Mutations in an antibody Fv against A2(IV) collagen

The target is A2(IV) collagen from Streptomycetaceae.

Target sequence: MRALTRTLVSVTTAVGIAAGTLGVAGTAAAAPAAQPAVSAAAVAPRAVNNLGLSSAQAKKVQRDIKANWGYKGAIDGLLGTESWKGIQRPLKKYNGYKGKIDGIVGKETVKALQRLLKARYGYTGAIDGIAGSGTKAAFKRLADRI

Starting Fv: VH: QVQLQESGPGLVKPSETLSLTCTVSGFDMLSYSFHWVRQAPGKGLEWLGVIYDSGSTDYNTPFTSRLTISVDTSKNQFSLKLSSVTAADTAVYYCARFGIFDPFHWGQGTLVTVSS VL: EIVLTQSPDFQSVTPKEKVTITCRASQSVGIYLHWYQQKPDQSPKLLIKHANDLDSGIPSRFSGSGSGTDFTLTINSLEAEDAATYYCQQDISIPITFGQGTKLEIK

Folding the sequences together gives this model.
């Protein structure tokens, strides 16, 4: 879909023939660009955890926490550390989260999320801090705003 | 700055269709559901229905046969049509946004009078 | 459908008095009950969100308490401008419902 983003044309090169000694860094560069090489996900917050949300669903969550809960990152569909801080803030204020706003999806974050999901989004399981299929299904319903 | 503004005719004749538009700004519609609430003069608040970003709707039971809510995200608008109106449909109509963690954000309201 | 019942329906009060308004839900709404003030010819104004969280810009004489089915709005030293109708509202489930309102007038 947006895959064409950073792809440079594979005029890369590669390699060898550099008319100058400075090959085409581009190649590489290019290509995979954006890839490259560097995996955006690997450079982005290492704690990306969408808890089963699709990219579109995660973007919906990111828009809300950006508007209301201090998230300053991109609307990229990747719930990393900064996204989870944005989610932890309302969970701390309203849903019994007692931990730090650290963006870590640990047992206490999941319990607080489960309290919200049980109250408003049809979660019927236990408040156990384990994000099983029922928790993930209810989290999808939250992202779809029932 | 989050804003919702209702617009439409202030006077509608009995048996005709009441049609209102809510224009929104300051936020992306894709993250919210959108609601209509009304208040007849001197009366309490009555929820009419909701449209979700999927385009699905839920209507309060008394209105299921007469109410249509729709959305046009390209214009930053959602709308209400209420058919077969009577004097009992005279009210101030409010649009509202509903978010994942927050209560309604209300529009300013617009009075619609149903009269011959 | 969750019915919200407010008490009293009407109260005539003297400035500086403490005013208490209650809202009872027919089934639990958790913390998802909100309080509004509405003056004549104005839209509802959010006072308290999520039972006890004072909205930005609302005077500290307003406070809310409760959870589950029983909620209270308190005005801790009534000012003349507090004459209005007050509504509770739940948004835990559709249909979204409101209390019938409590009208406060100044004596």

All structures and binding outcomes here are computed rather than measured.

The first mutant has lysine in place of HC Phe98, which only grazes target Arg120 (HC and LC are the binder's heavy and light chains, each numbered sequentially). The mutation is predicted to benefit binding, and this mutant becomes the incumbent, the design that further mutations build on. Lysine puts a like charge near Arg120, so the gain probably comes from an accompanying shift in pose. HC Ser31 gains a hydrogen bond to the target's Arg63 backbone, the HC Ile100 backbone bonds to Arg120, and HC Phe101 meets target Tyr94, although HC Asp28 loses its salt bridge to Arg63.

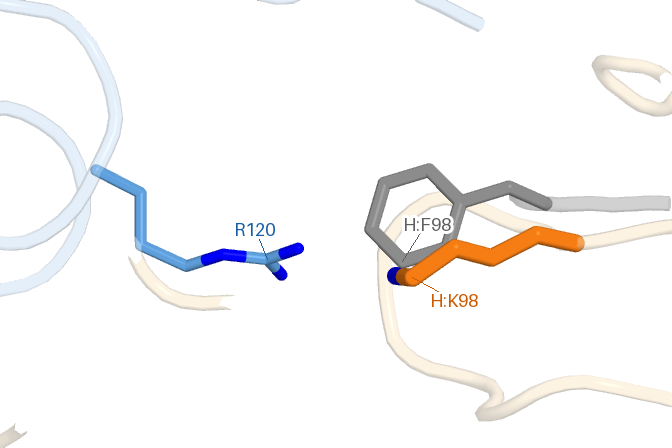
Lysine (orange) in place of HC Phe98 (gray), with target Arg120 in blue. In every panel, a dashed line is a polar contact in that particular model; the description keeps to bonds found in a majority of the models.

Next is glutamine in place of HC Leu30, which rests against target Arg63. Modelled binding is weaker than in the incumbent. Glutamine keeps that contact and adds a hydrogen bond, but HC Tyr32 loses its bond to target Asn68, which may matter more.

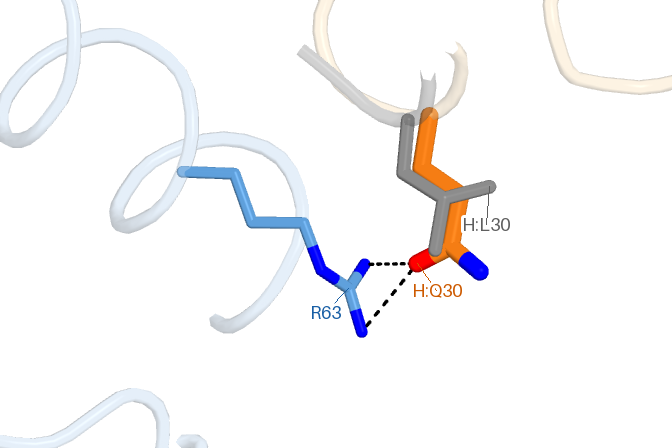
Glutamine in place of HC Leu30, with target Arg63.

Proline then goes in place of HC Ile100, a CDR-H3 residue that touches target Asp64, Leu142 and Ile146 and makes backbone hydrogen bonds to Asp64 and Arg120. Binding is expected to fall sharply. Proline keeps the packing but, having no backbone NH, loses the Asp64 bond, and HC Phe101 leaves target Tyr94. The rigid ring may distort the loop at a cost that new polar contacts elsewhere cannot repay.

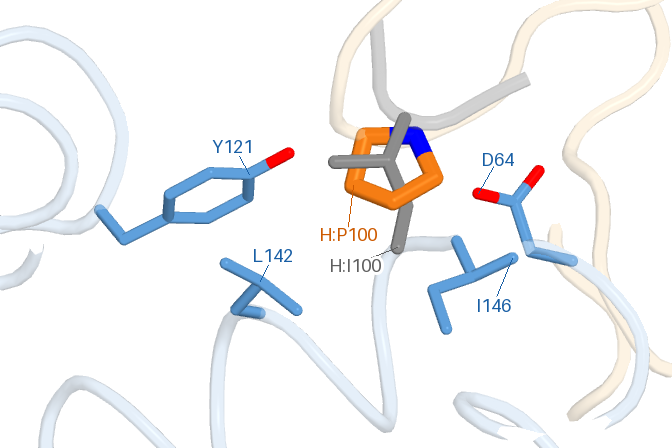
Proline in place of HC Ile100, with target Asp64, Tyr121, Leu142 and Ile146.

Now take tyrosine in place of HC Ser31, which lies against target Arg63 and bonds to its backbone. The computed call is far worse. Tyrosine still touches and hydrogen-bonds to Arg63, but the bond to its backbone goes. Also lost are HC Leu30's contact with Arg63, HC Tyr32's bond to target Asn68 and HC Phe101's contact with target Tyr94, suggesting that the ring unsettles its neighbours.

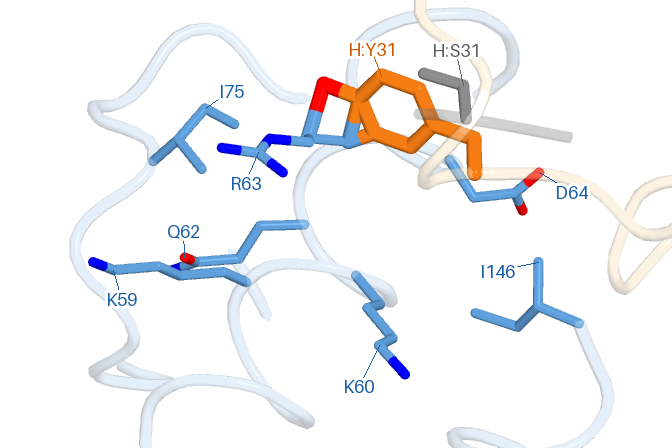
Tyrosine in place of HC Ser31, with target residues including Lys60, Arg63 and Asp64.

Proline in place of HC Asp53 removes a CDR-H2 side chain that lies against target Lys60 in a salt bridge. In the prediction, this mutant is probably indistinguishable from the incumbent, which stays. Proline just brushes target Ile146, while HC Ser33 gains a backbone-to-backbone bond with that residue. Either the salt bridge is worth little or the new bond offsets its loss.

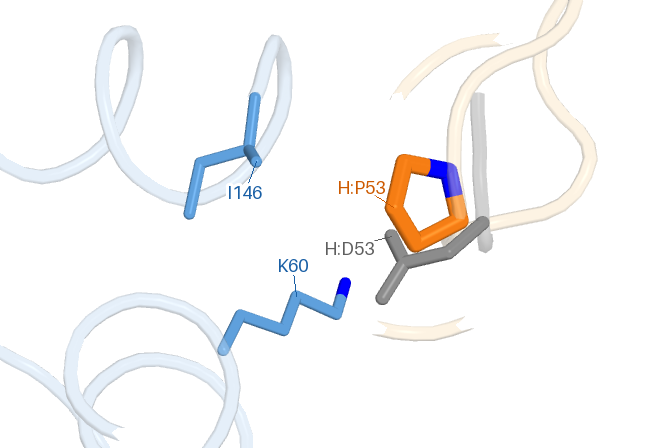
Proline in place of HC Asp53, with target Lys60 and Ile146.

Glutamine in place of HC Ser31 again changes the residue bonded to the target's Arg63 backbone. It is modelled as neutral for binding and is not kept. Glutamine gives up that bond but lies along target Arg63 and Ala67, plausibly an even trade.

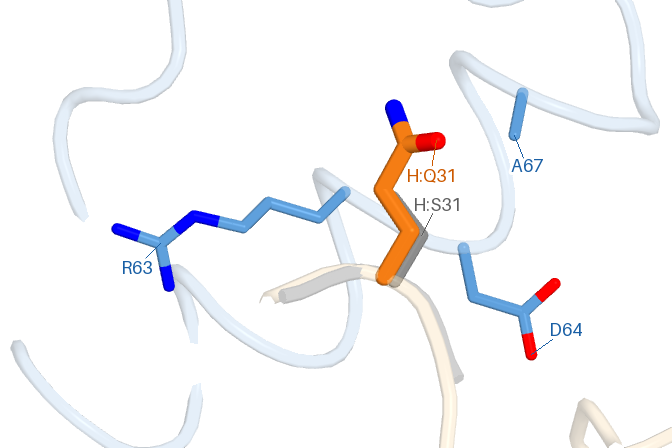
Glutamine in place of HC Ser31, with target Arg63, Asp64 and Ala67.

The next mutant has isoleucine in place of HC Asp102, which hydrogen-bonds to target Asn68. This is predicted to be highly beneficial, and it becomes the incumbent. Isoleucine sits against Asn68 and HC Phe101 reaches target Asn95, though HC Ile100 loses its backbone bond to target Asp64. Burying a carboxylate is costly, especially near an acid such as Asp64, so a nonpolar side chain probably suits this spot better.

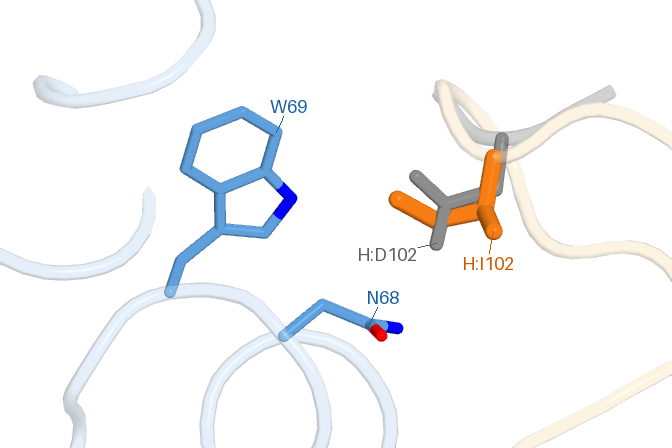
Isoleucine in place of HC Asp102, with target Asn68 and Trp69.

On that background comes asparagine in place of HC Ser31, which still touches target Arg63 and bonds to its backbone. Predicted binding is much weaker than in the incumbent. Asparagine keeps the contact without the bond, and HC Tyr32 no longer rests on target Ala67 and Asn68. Since glutamine drops the same bond harmlessly, the likelier cause is disturbance of Tyr32, also seen with tyrosine at position 31.

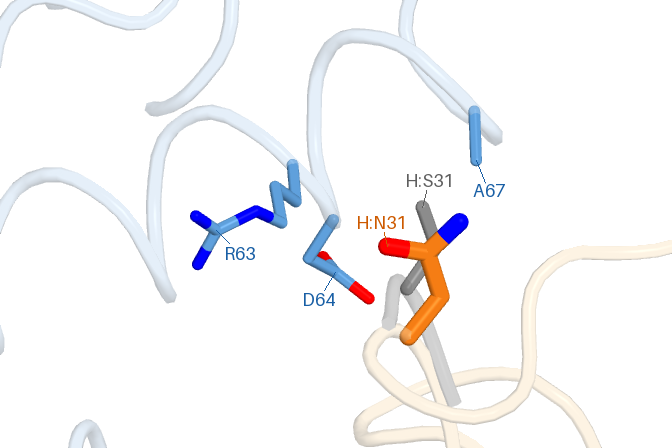
Asparagine in place of HC Ser31, with target Arg63, Asp64 and Ala67.

Threonine in place of HC Ile100 shortens the side chain touching target Asp64, Leu142 and Ile146. Binding is expected to hold, and isoleucine stays. Threonine keeps the backbone bond to target Arg120 and swaps the packing for a hydrogen bond to Asp64, which apparently compensates.

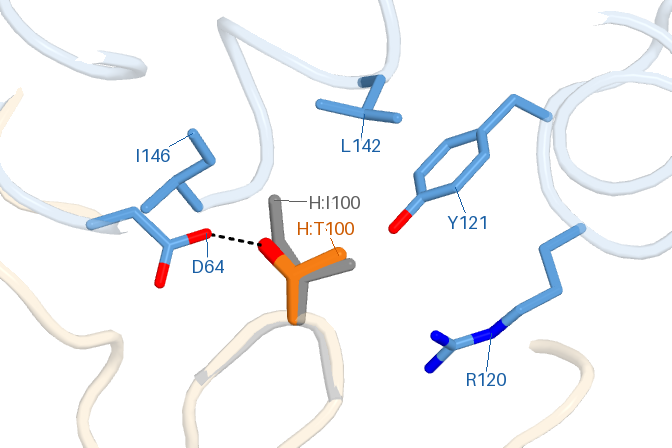
Threonine in place of HC Ile100, with target Asp64, Arg120, Leu142 and Ile146.

Consider aspartate in place of HC Tyr52, which leans on target Arg145. The computed verdict is far worse. Aspartate forms a salt bridge with target Lys60, but HC Asp53 loses its own, and HC Phe101 slips off target Asn95. The mutant seems to surrender the Arg145 contact merely to relocate a charge pair.

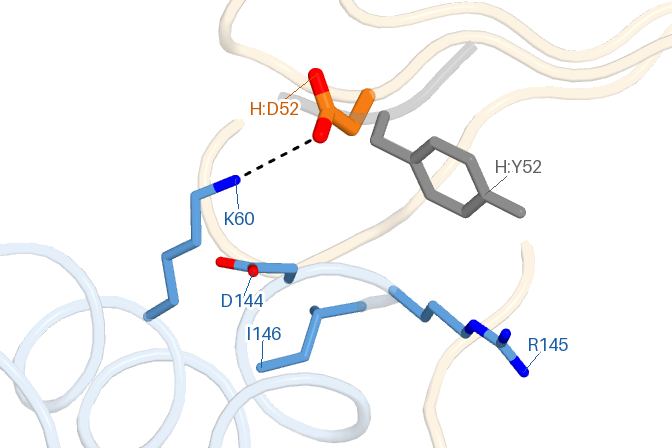
Aspartate in place of HC Tyr52, with target Lys60, Asp144, Arg145 and Ile146.

Tyrosine in place of HC Phe104 alters a residue with no lasting target contact. Its predicted binding is probably no different from the incumbent's, and it is not kept. Tyrosine finds no steady partner on the target either, so the added hydroxyl presumably contributes little.

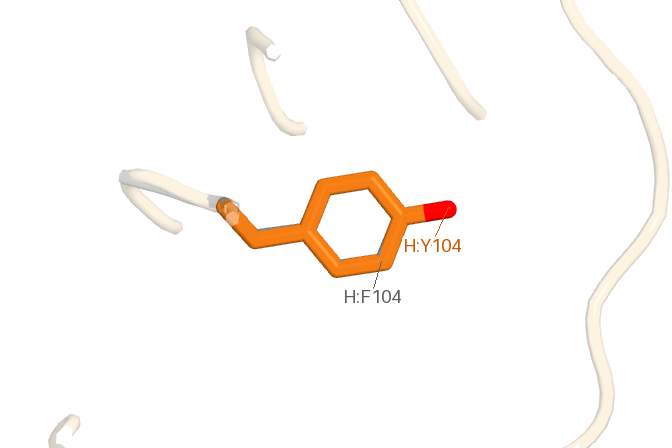
Tyrosine in place of HC Phe104, with no target residue close enough to draw.

Leucine in place of HC Tyr52 exchanges the ring beside target Arg145 for an aliphatic group. This is predicted to be detrimental to binding. Leucine still touches Arg145, so the contacts alone do not explain the drop. A flat aromatic ring may suit arginine best, with leucine a partial substitute and aspartate a poorer one.

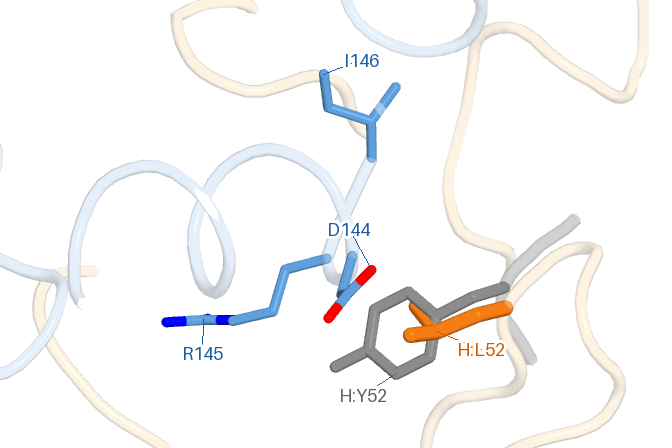
Leucine in place of HC Tyr52, with target Asp144, Arg145 and Ile146.

Serine in place of HC Asp53 again removes the salt bridge to target Lys60. Modelled binding is stronger, making this the incumbent. Serine hydrogen-bonds to the backbone of target Ile146 through both its own backbone and its hydroxyl, while HC Ile100 loses contact with target Asp64. Proline makes neither bond from this position, which may be why it only breaks even.

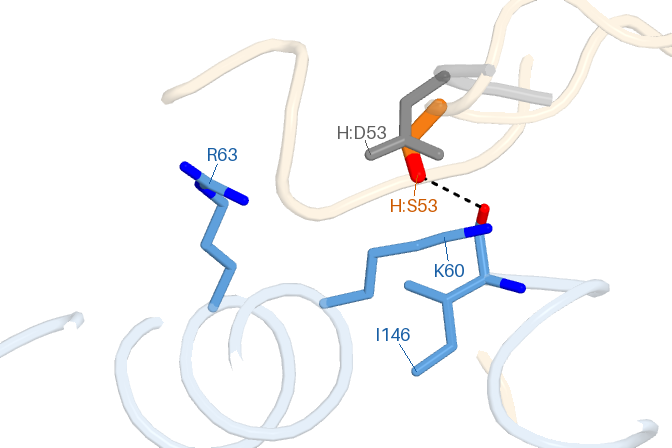
Serine in place of HC Asp53, with target Lys60, Arg63 and Ile146.

Glycine in place of HC Ser54 trims a residue that only skims target Lys60, Asp144 and Ile146. Binding is expected to hold, so serine remains. Glycine still brushes Lys60 and Ile146, suggesting that the side chain adds little.

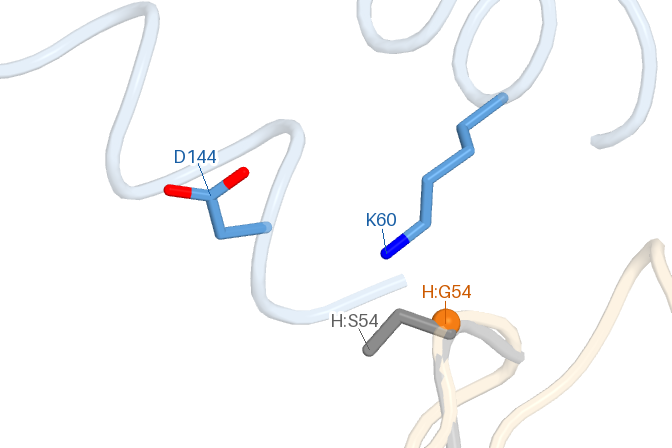
Glycine in place of HC Ser54, with target Lys60 and Asp144.

The best design overall carries HC Ser53, Lys98 and Ile102, and is predicted to bind far better than the start, with a confidently modelled interface.

Final Fv: VH: QVQLQESGPGLVKPSETLSLTCTVSGFDMLSYSFHWVRQAPGKGLEWLGVIYSSGSTDYNTPFTSRLTISVDTSKNQFSLKLSSVTAADTAVYYCARKGIFIPFHWGQGTLVTVSS VL: EIVLTQSPDFQSVTPKEKVTITCRASQSVGIYLHWYQQKPDQSPKLLIKHANDLDSGIPSRFSGSGSGTDFTLTINSLEAEDAATYYCQQDISIPITFGQGTKLEIK

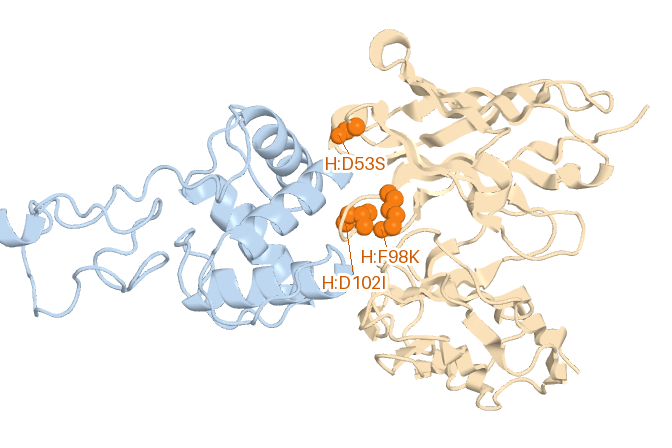
The final complex, with the target pale blue, the binder pale orange and the mutated side chains as orange spheres.

For this target, the predictions favor a largely nonpolar CDR-H3 tip. HC Phe101 lies among target Trp69, Pro90, Tyr94, Asn95 and Leu116, HC position 102 prefers isoleucine to aspartate, and position 100 takes isoleucine or threonine. Lysine beats phenylalanine at HC 98, probably indirectly. In CDR-H2 they favor tyrosine at 52 against target Arg145 and serine at 53 for the target's Ile146 backbone. In CDR-H1 they favor leucine at 30 and serine or glutamine at 31 along target Arg63, leaving HC Tyr32 against target Asn68.

The LC is never mutated, so its preferences are untested. In the model, LC Ile31, His50 and Asp53 surround target Tyr94, LC Tyr32 bonds to target Asn95, and LC Asp53 and Asp91 form salt bridges with target Lys93 and Arg120 respectively. On the HC, the predictions argue against proline at 100, aspartate or leucine at 52, glutamine at 30, and tyrosine or asparagine at 31.